Building an antibody Fv against a HIT-like protein, one variant at a time

The target is a cell-cycle regulation HIT-like protein from Candidatus Kinetoplastibacterium, and the sequence shown may be one domain of it. The binder is an antibody Fv, made of a VH and a VL domain. Structures and outcomes alike are computed here, not measured, so every statement about binding is an inference. Residues are numbered sequentially along each chain.

Target: MNDDCIFCKIIKKDLPAKIVFEDKEFIVFCDKNPIAKLHLLLVTRTHIESLQNISNNDSEWLGRMISIIPKLAIDNGCKDGFRIVSNAGINSGQEVPHLHFHILGGRDLHRKML

The site combines short helical stretches with the loops beside them. Ile6, Ile10, Leu15 and Ile90 give it a greasy character, while charge comes from Lys9 and Lys32 on one side of the balance and Asp4, Glu49 and Glu95 on the other. Asn33, Asn91 and Gln94 add polar groups, and Pro97 a nonpolar one.

Starting design: VH: QVQLQQSGAEVKKPGSSVKVSCKASGGTFSRSTISWVRQAPGQGLEWMGGIIVTYGLTNYAQKFQGRVTITADESTSTAYMELSSLRSEDTAVYYCAQSEGYRPPFAYWGKGTLVTVSS VL: SYVLTQPPSASGTPGQRVAISCSGSNSNSGKALVHWYQQLPGAAPKLLIYSNTNRASGVPDRFSGSNSGTSASLAISRLQSEDEADYYCAASWRNSRRAVFGGGTKVTVL

In the starting model, VH Ile52, Tyr55 and Tyr102 all packed against target Ile6. VH Thr54 hydrogen-bonded to Lys32 and Asn33, and VH Arg103 to the backbone of Gln94 and Glu95. On the other chain, VL Leu33 sat against Ile90, VL Arg94 formed a salt bridge with Glu49, and VL Arg97 formed one with Asp4. Each variant below was built on the running best at that point.

The first variant combined VH R103Y with VL S51F/N95P. It came out ahead in the prediction and became the running best. VH Arg103, in CDR-H3, gave up its hydrogen bonds to the target backbone, and Tyr103 packed on Glu95 and Pro97 instead. In CDR-L2, Ser51 had made only slight contact with Ile90, whereas Phe51 packed against it. In CDR-L3, Asn95 lost a hydrogen bond to Glu49, while Pro95 packed on Asn2, Asp4, Cys5 and Pro97. VL Arg94 also lost its salt bridge with Glu49. A plausible reason for the gain is the added nonpolar contact, though the three replacements were not separated.

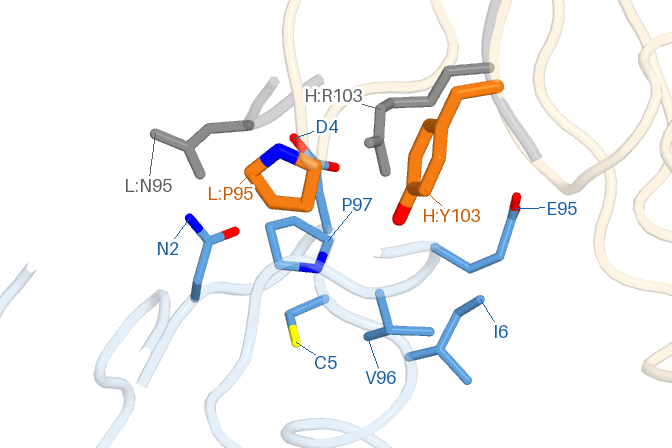
Close-up of VL N95P and VH R103Y, with old side chains in gray, new ones in orange, and target residues Asn2, Asp4, Cys5, Ile6, Glu95, Val96 and Pro97 in blue. Throughout, dashed lines are the polar contacts of just the one model drawn; some don't hold up in repeat predictions, and the text doesn't count them.

Next was VH S30N/G101R. The predicted effect was strongly negative, and the running best stayed in place. Ser30, in CDR-H1, had lightly touched target Asn33, and Gly101, in CDR-H3, had lightly touched Glu95. The model could not place this variant reliably on the target, so its new contacts are unknown. Arg101 has the right charge for Glu95, but it is far bulkier than glycine, and that size may have been the trouble. Asn30 could also have contributed.

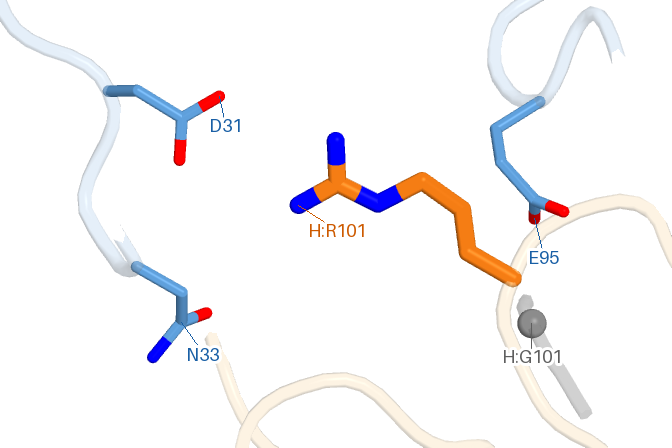
Close-up of VH G101R, laid onto the earlier design's pose, with target residues Asp31, Asn33 and Glu95.

VL P95Y/S96K followed, both in CDR-L3. This variant came out behind in the prediction and was not kept. Tyr95 made only light contact where Pro95 had packed on Asn2, Asp4, Cys5 and Pro97. Lys96 formed a salt bridge with target Asp4, and VL Arg94 regained one with Glu49. Against that, the VH Tyr102 backbone lost its hydrogen bond to Glu95, and VL Arg94 lost one to the backbone of Gln94. Well-matched charges apparently did not make up for the contacts given away.

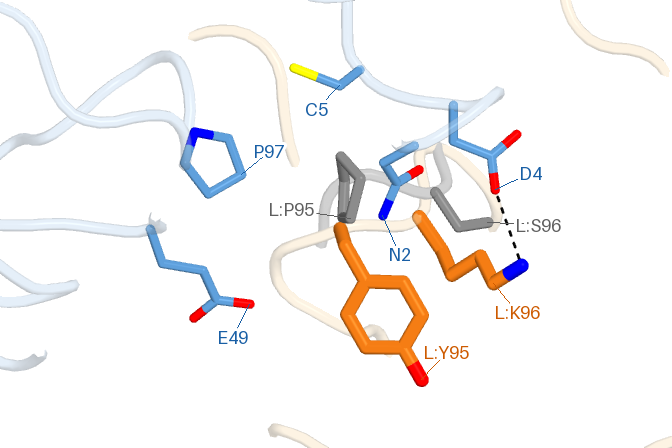
Close-up of VL P95Y and S96K, with target residues Asn2, Asp4, Cys5, Glu49 and Pro97.

The next variant joined VH S30G/Y102E with VL F51L. It was expected to reduce affinity sharply, so the running best was unchanged. VH Tyr102 had packed on Ile6 and Val96, and its backbone had hydrogen-bonded to Glu95. VL Phe51 had packed on Ile90. No dependable arrangement emerged for the variant. Glu102 would put a negative charge among nonpolar residues and close to the target's own Glu95, a likely reason for the drop, but the other two replacements cannot be cleared.

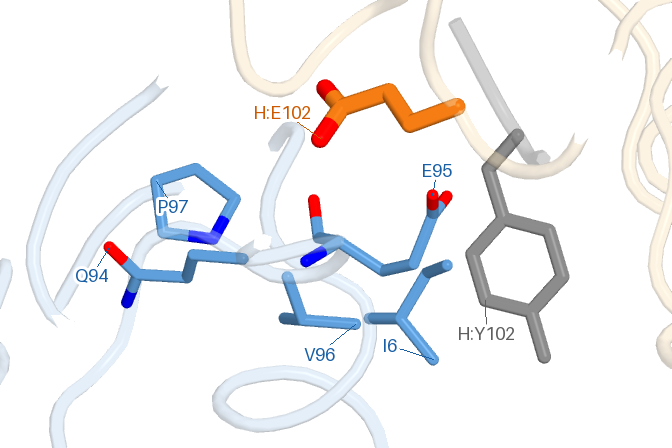
Close-up of VH Y102E, laid onto the earlier design's pose, with target residues Ile6, Gln94, Glu95, Val96 and Pro97.

VH Y103R was then paired with VL F51W. The prediction put it far behind, and neither replacement was carried forward. Tyr103 had packed on Glu95 and Pro97, and Phe51 on Ile90. The starting design had also carried Arg103, so arginine there is not an obvious clash, and tryptophan keeps an aromatic ring at VL 51. With the modelled complex unreliable, the contacts do not explain the size of the fall.

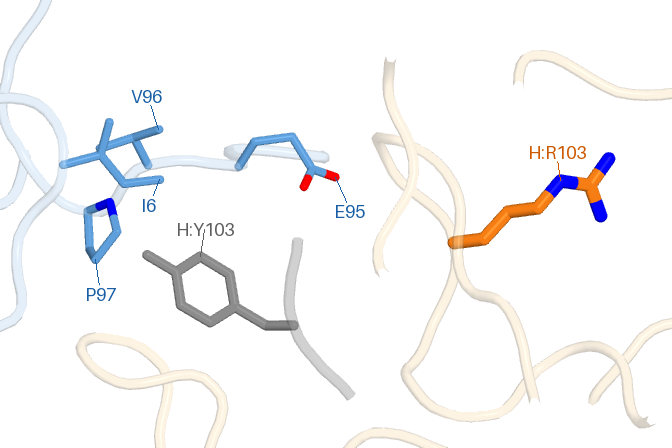
Close-up of VH Y103R, laid onto the earlier design's pose, with target residues Ile6, Glu95, Val96 and Pro97.

VH S30N/Y55D came next. The predicted effect was strongly negative, leaving the running best as it was. In CDR-H2, Tyr55 had packed on Ile6, Ile10, Leu15 and Lys32, a broad set of contacts for one side chain. Asp55 could in principle attract Lys32, but it is small and charged, and so poorly suited to the three nonpolar neighbors. That is an inference, because the variant had no trustworthy placement and Asn30 changed alongside it.

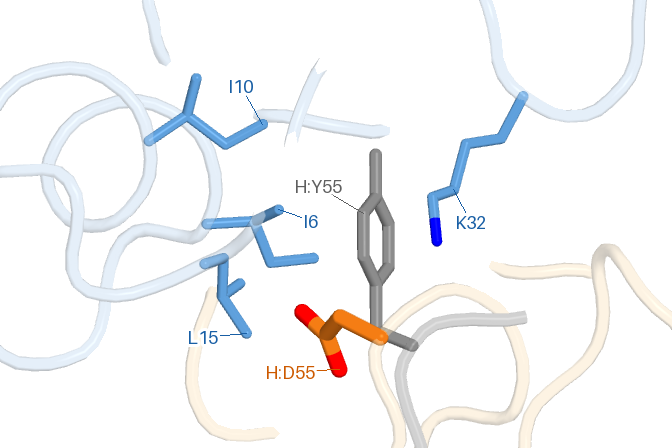
Close-up of VH Y55D, laid onto the earlier design's pose, with target residues Ile6, Ile10, Leu15 and Lys32.

In the following variant, VH Y102F/Y103K met VL F51L. It too fell far behind in the prediction and was set aside. Phe102 keeps the ring of Tyr102 and loses only its hydroxyl, whereas Lys103 swaps an aromatic side chain beside Glu95 and Pro97 for a flexible, charged one. Leu51 is nonpolar like Phe51 but lacks the ring that had packed on Ile90. The model did not settle on a binding arrangement, so the blame cannot be divided among the three.

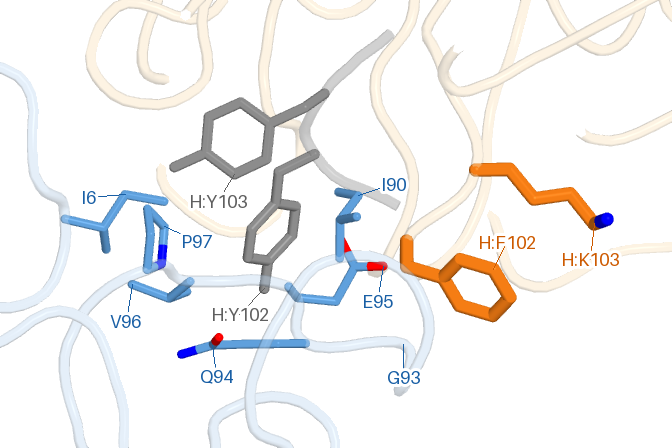
Close-up of VH Y102F and Y103K, laid onto the earlier design's pose, with target residues Ile6, Ile90, Gly93, Gln94, Glu95, Val96 and Pro97.

VH S30R was next tried with VL L33G/S96D. A large loss of affinity was predicted, and the running best held. VL Leu33, in CDR-L1, had packed on Ile90, and glycine has no side chain to do that. VL Ser96 had lightly touched Asp4, where Asp96 would bring like charges together. Either change could plausibly hurt, but the complex was not reliably modelled and the variant does not say which mattered, or how Arg30 fared.

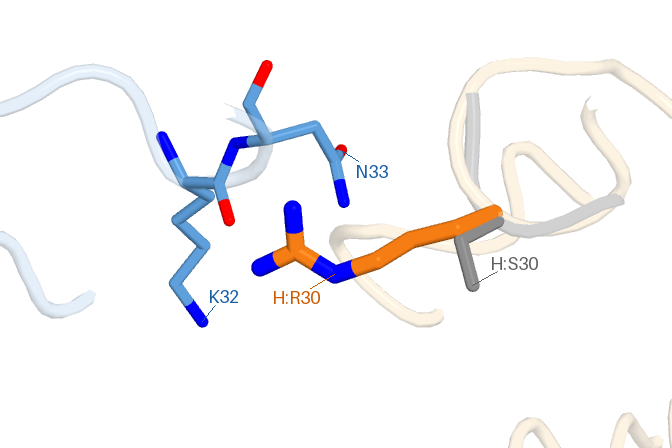
Close-up of VH S30R, laid onto the earlier design's pose, with target residues Lys32 and Asn33.

Then came VH P105T with VL R97Y. The predicted effect was positive, and the variant became the running best. VL Arg97 had no steady contact with the target by this stage. Tyr97 packed on Ile6, and its side chain hydrogen-bonded to the backbone of Glu95. VH residue 105 made no steady contact before or after. Elsewhere, VH Leu57 gained packing on Ile6 and VH Tyr103 on Ile90, while VH Ile52 lost Ile6 and VH Tyr55 lost Leu15. The contacts point toward Tyr97, which can offer both a ring and a polar group, but Thr105 was not tested apart from it.

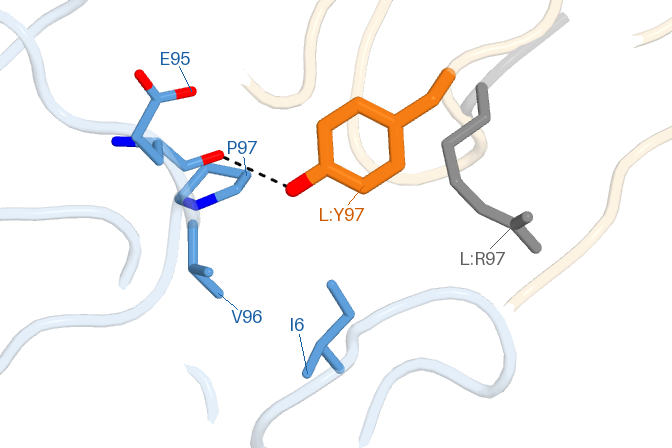
Close-up of VL R97Y, with target residues Ile6, Glu95, Val96 and Pro97.

VH S30R returned, this time with VL L33F. The prediction showed essentially no change, and the running best was retained. Ser30 had hydrogen-bonded to Asn33. Arg30 kept that bond, packed on Asn33 and added a side-chain hydrogen bond to the backbone of Lys32. Phe33 packed on Ile90 just as Leu33 had. The contacts do not show why the extra ones at Arg30 brought no net gain.

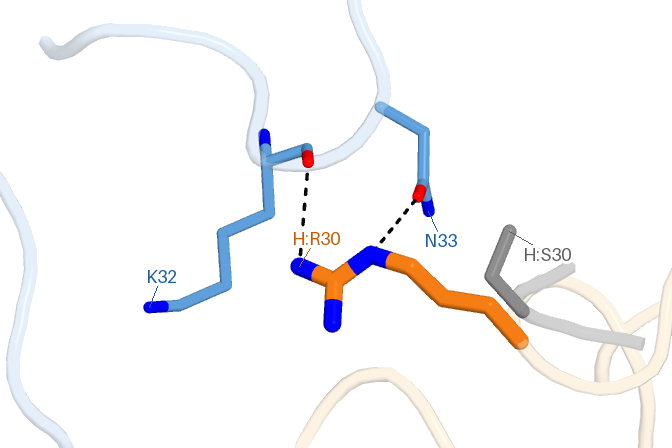
Close-up of VH S30R, with target residues Lys32 and Asn33.

VH T54W/Y55E with VL F51L was the next variant. It was expected to weaken binding greatly and was dropped. Thr54 had packed on Lys32 and hydrogen-bonded to Asn33, while Tyr55 had packed on Ile6 and Lys32. Trp54 is much larger than threonine, and Glu55 exchanges a ring for a charge beside Ile6. Both are reasonable suspects, but the variant was not placed with any certainty, and Leu51 was present as well.

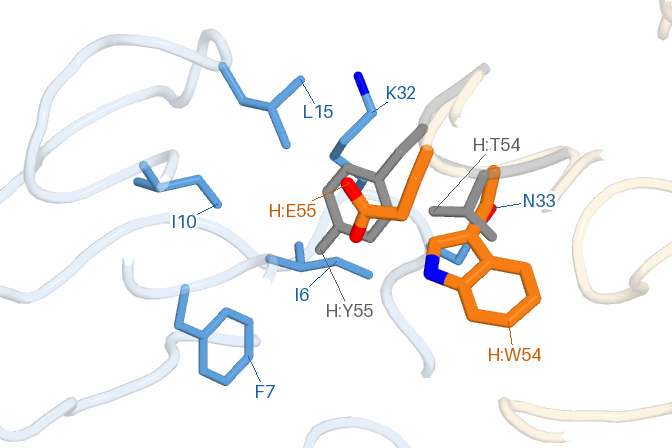
Close-up of VH Y55E and T54W, laid onto the earlier design's pose, with target residues Ile6, Phe7, Ile10, Leu15, Lys32 and Asn33.

VH S30R/Y55D came after it. The predicted effect was again strongly negative, and nothing was carried forward. Arg30 had been tolerated alongside VL Phe33, which makes Asp55 the likelier cause here. As before, the acid would replace an aromatic side chain that had packed on Ile6 and Lys32. The modelled complex was too uncertain to show what replaced those contacts.

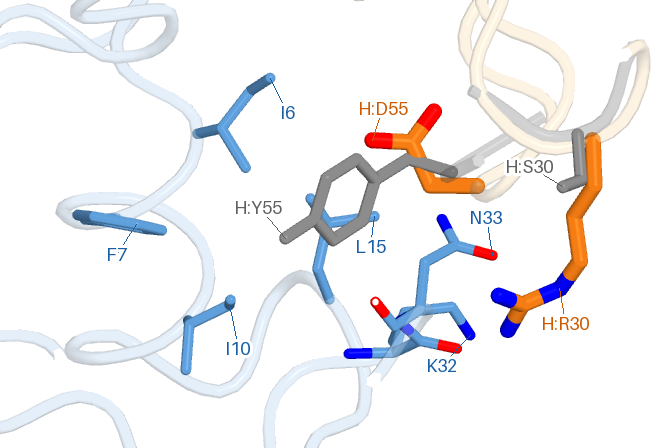
Close-up of VH Y55D and S30R, laid onto the earlier design's pose, with target residues Ile6, Phe7, Ile10, Leu15, Lys32 and Asn33.

Another variant put VH S30R together with VL R94Y/P95N. It came out ahead in the prediction and became the running best. Arg30 made the same contacts with Lys32 and Asn33 described earlier. In CDR-L3, Arg94 had packed only on Pro97, whereas Tyr94 packed on Glu49, Gly89, Ile90 and Pro97 and hydrogen-bonded to Gln94. Asn95 touched its neighbors only lightly, giving up the packing of Pro95. Tyr94 shows the largest gain in contacts, which may account for much of the improvement, though no variant isolated it.

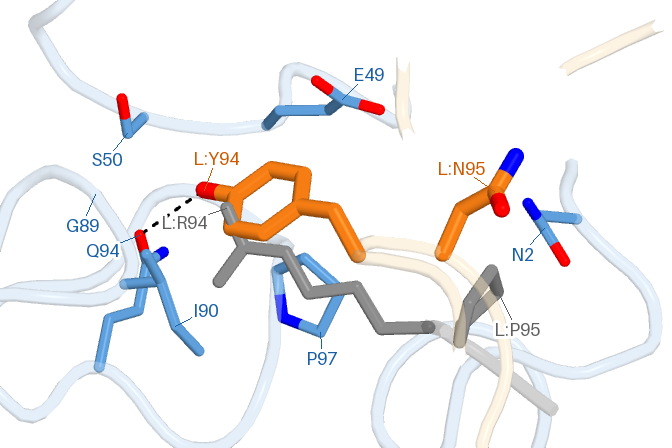
Close-up of VL R94Y and P95N, with target residues Asn2, Glu49, Ser50, Gly89, Ile90, Gln94 and Pro97.

VH T54N/Y55I/Y103R was tried on that background. It fell far behind in the prediction, and the running best stood. This time the contacts could be read. Asn54 hydrogen-bonded to Lys32 through its backbone but lost the packing there and the bond to Asn33. Ile55 kept Ile6 and lost Lys32. Arg103 still packed on Ile90 and Glu95 and added a hydrogen bond to the backbone of Gln94. The visible losses therefore lie mainly at 54 and 55, although Arg103 cannot be ruled out.

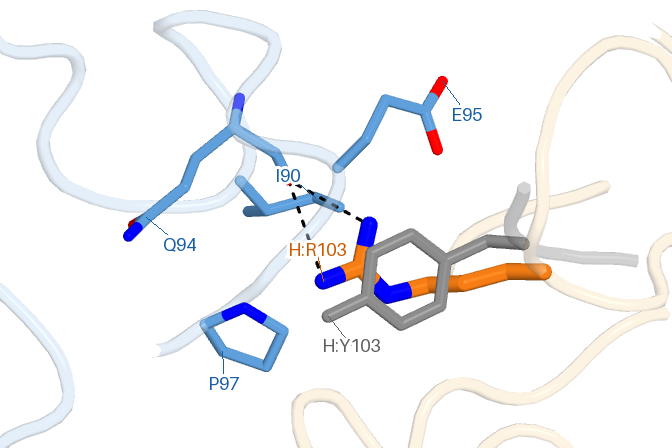
Close-up of VH Y103R, with target residues Ile90, Gln94, Glu95 and Pro97.

The overall best was thus the variant that brought in VH S30R with VL R94Y/P95N. It is predicted to be far better than the starting design, from which it differs by VH S30R/R103Y/P105T and VL S51F/R94Y/R97Y. VL 95 ended as the original asparagine.

Final design: VH: QVQLQQSGAEVKKPGSSVKVSCKASGGTFRRSTISWVRQAPGQGLEWMGGIIVTYGLTNYAQKFQGRVTITADESTSTAYMELSSLRSEDTAVYYCAQSEGYYPTFAYWGKGTLVTVSS VL: SYVLTQPPSASGTPGQRVAISCSGSNSNSGKALVHWYQQLPGAAPKLLIYFNTNRASGVPDRFSGSNSGTSASLAISRLQSEDEADYYCAASWYNSYRAVFGGGTKVTVL

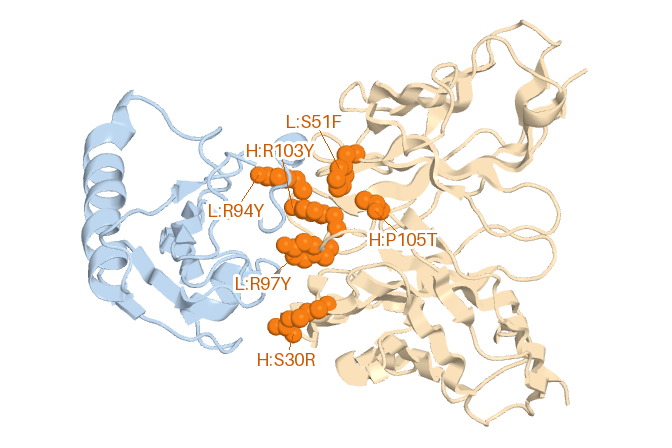
The whole final complex, with the target in pale blue, the binder in pale orange, and side chains that differ from the start as orange spheres.

What does this target want from a binder? The predictions favor aromatic side chains over its nonpolar patches, with polar groups reaching the loops. VH Tyr55 is the clearest case: aspartate, glutamate and isoleucine all accompanied large predicted losses, so a ring that covers Ile6 and Lys32 looks worth keeping. VH Tyr102, against Ile6 and Val96, also looks best left alone, though both of its replacements came with other changes. Tyrosine is favored at VH 103 and at VL 94 and 97, and phenylalanine at VL 51, again from combined edits. VH 54 seems to suit a small threonine that can reach Lys32 and Asn33. VL 33 needs a nonpolar side chain for Ile90, and leucine and phenylalanine both served. Arginine at VH 30 is acceptable and perhaps helpful, while VL 95 gave no clear rule. The predictions advise against acids at VH 55 and, more tentatively, at VH 102, against bulk at VH 101, and against relying on a new salt bridge to repay lost packing.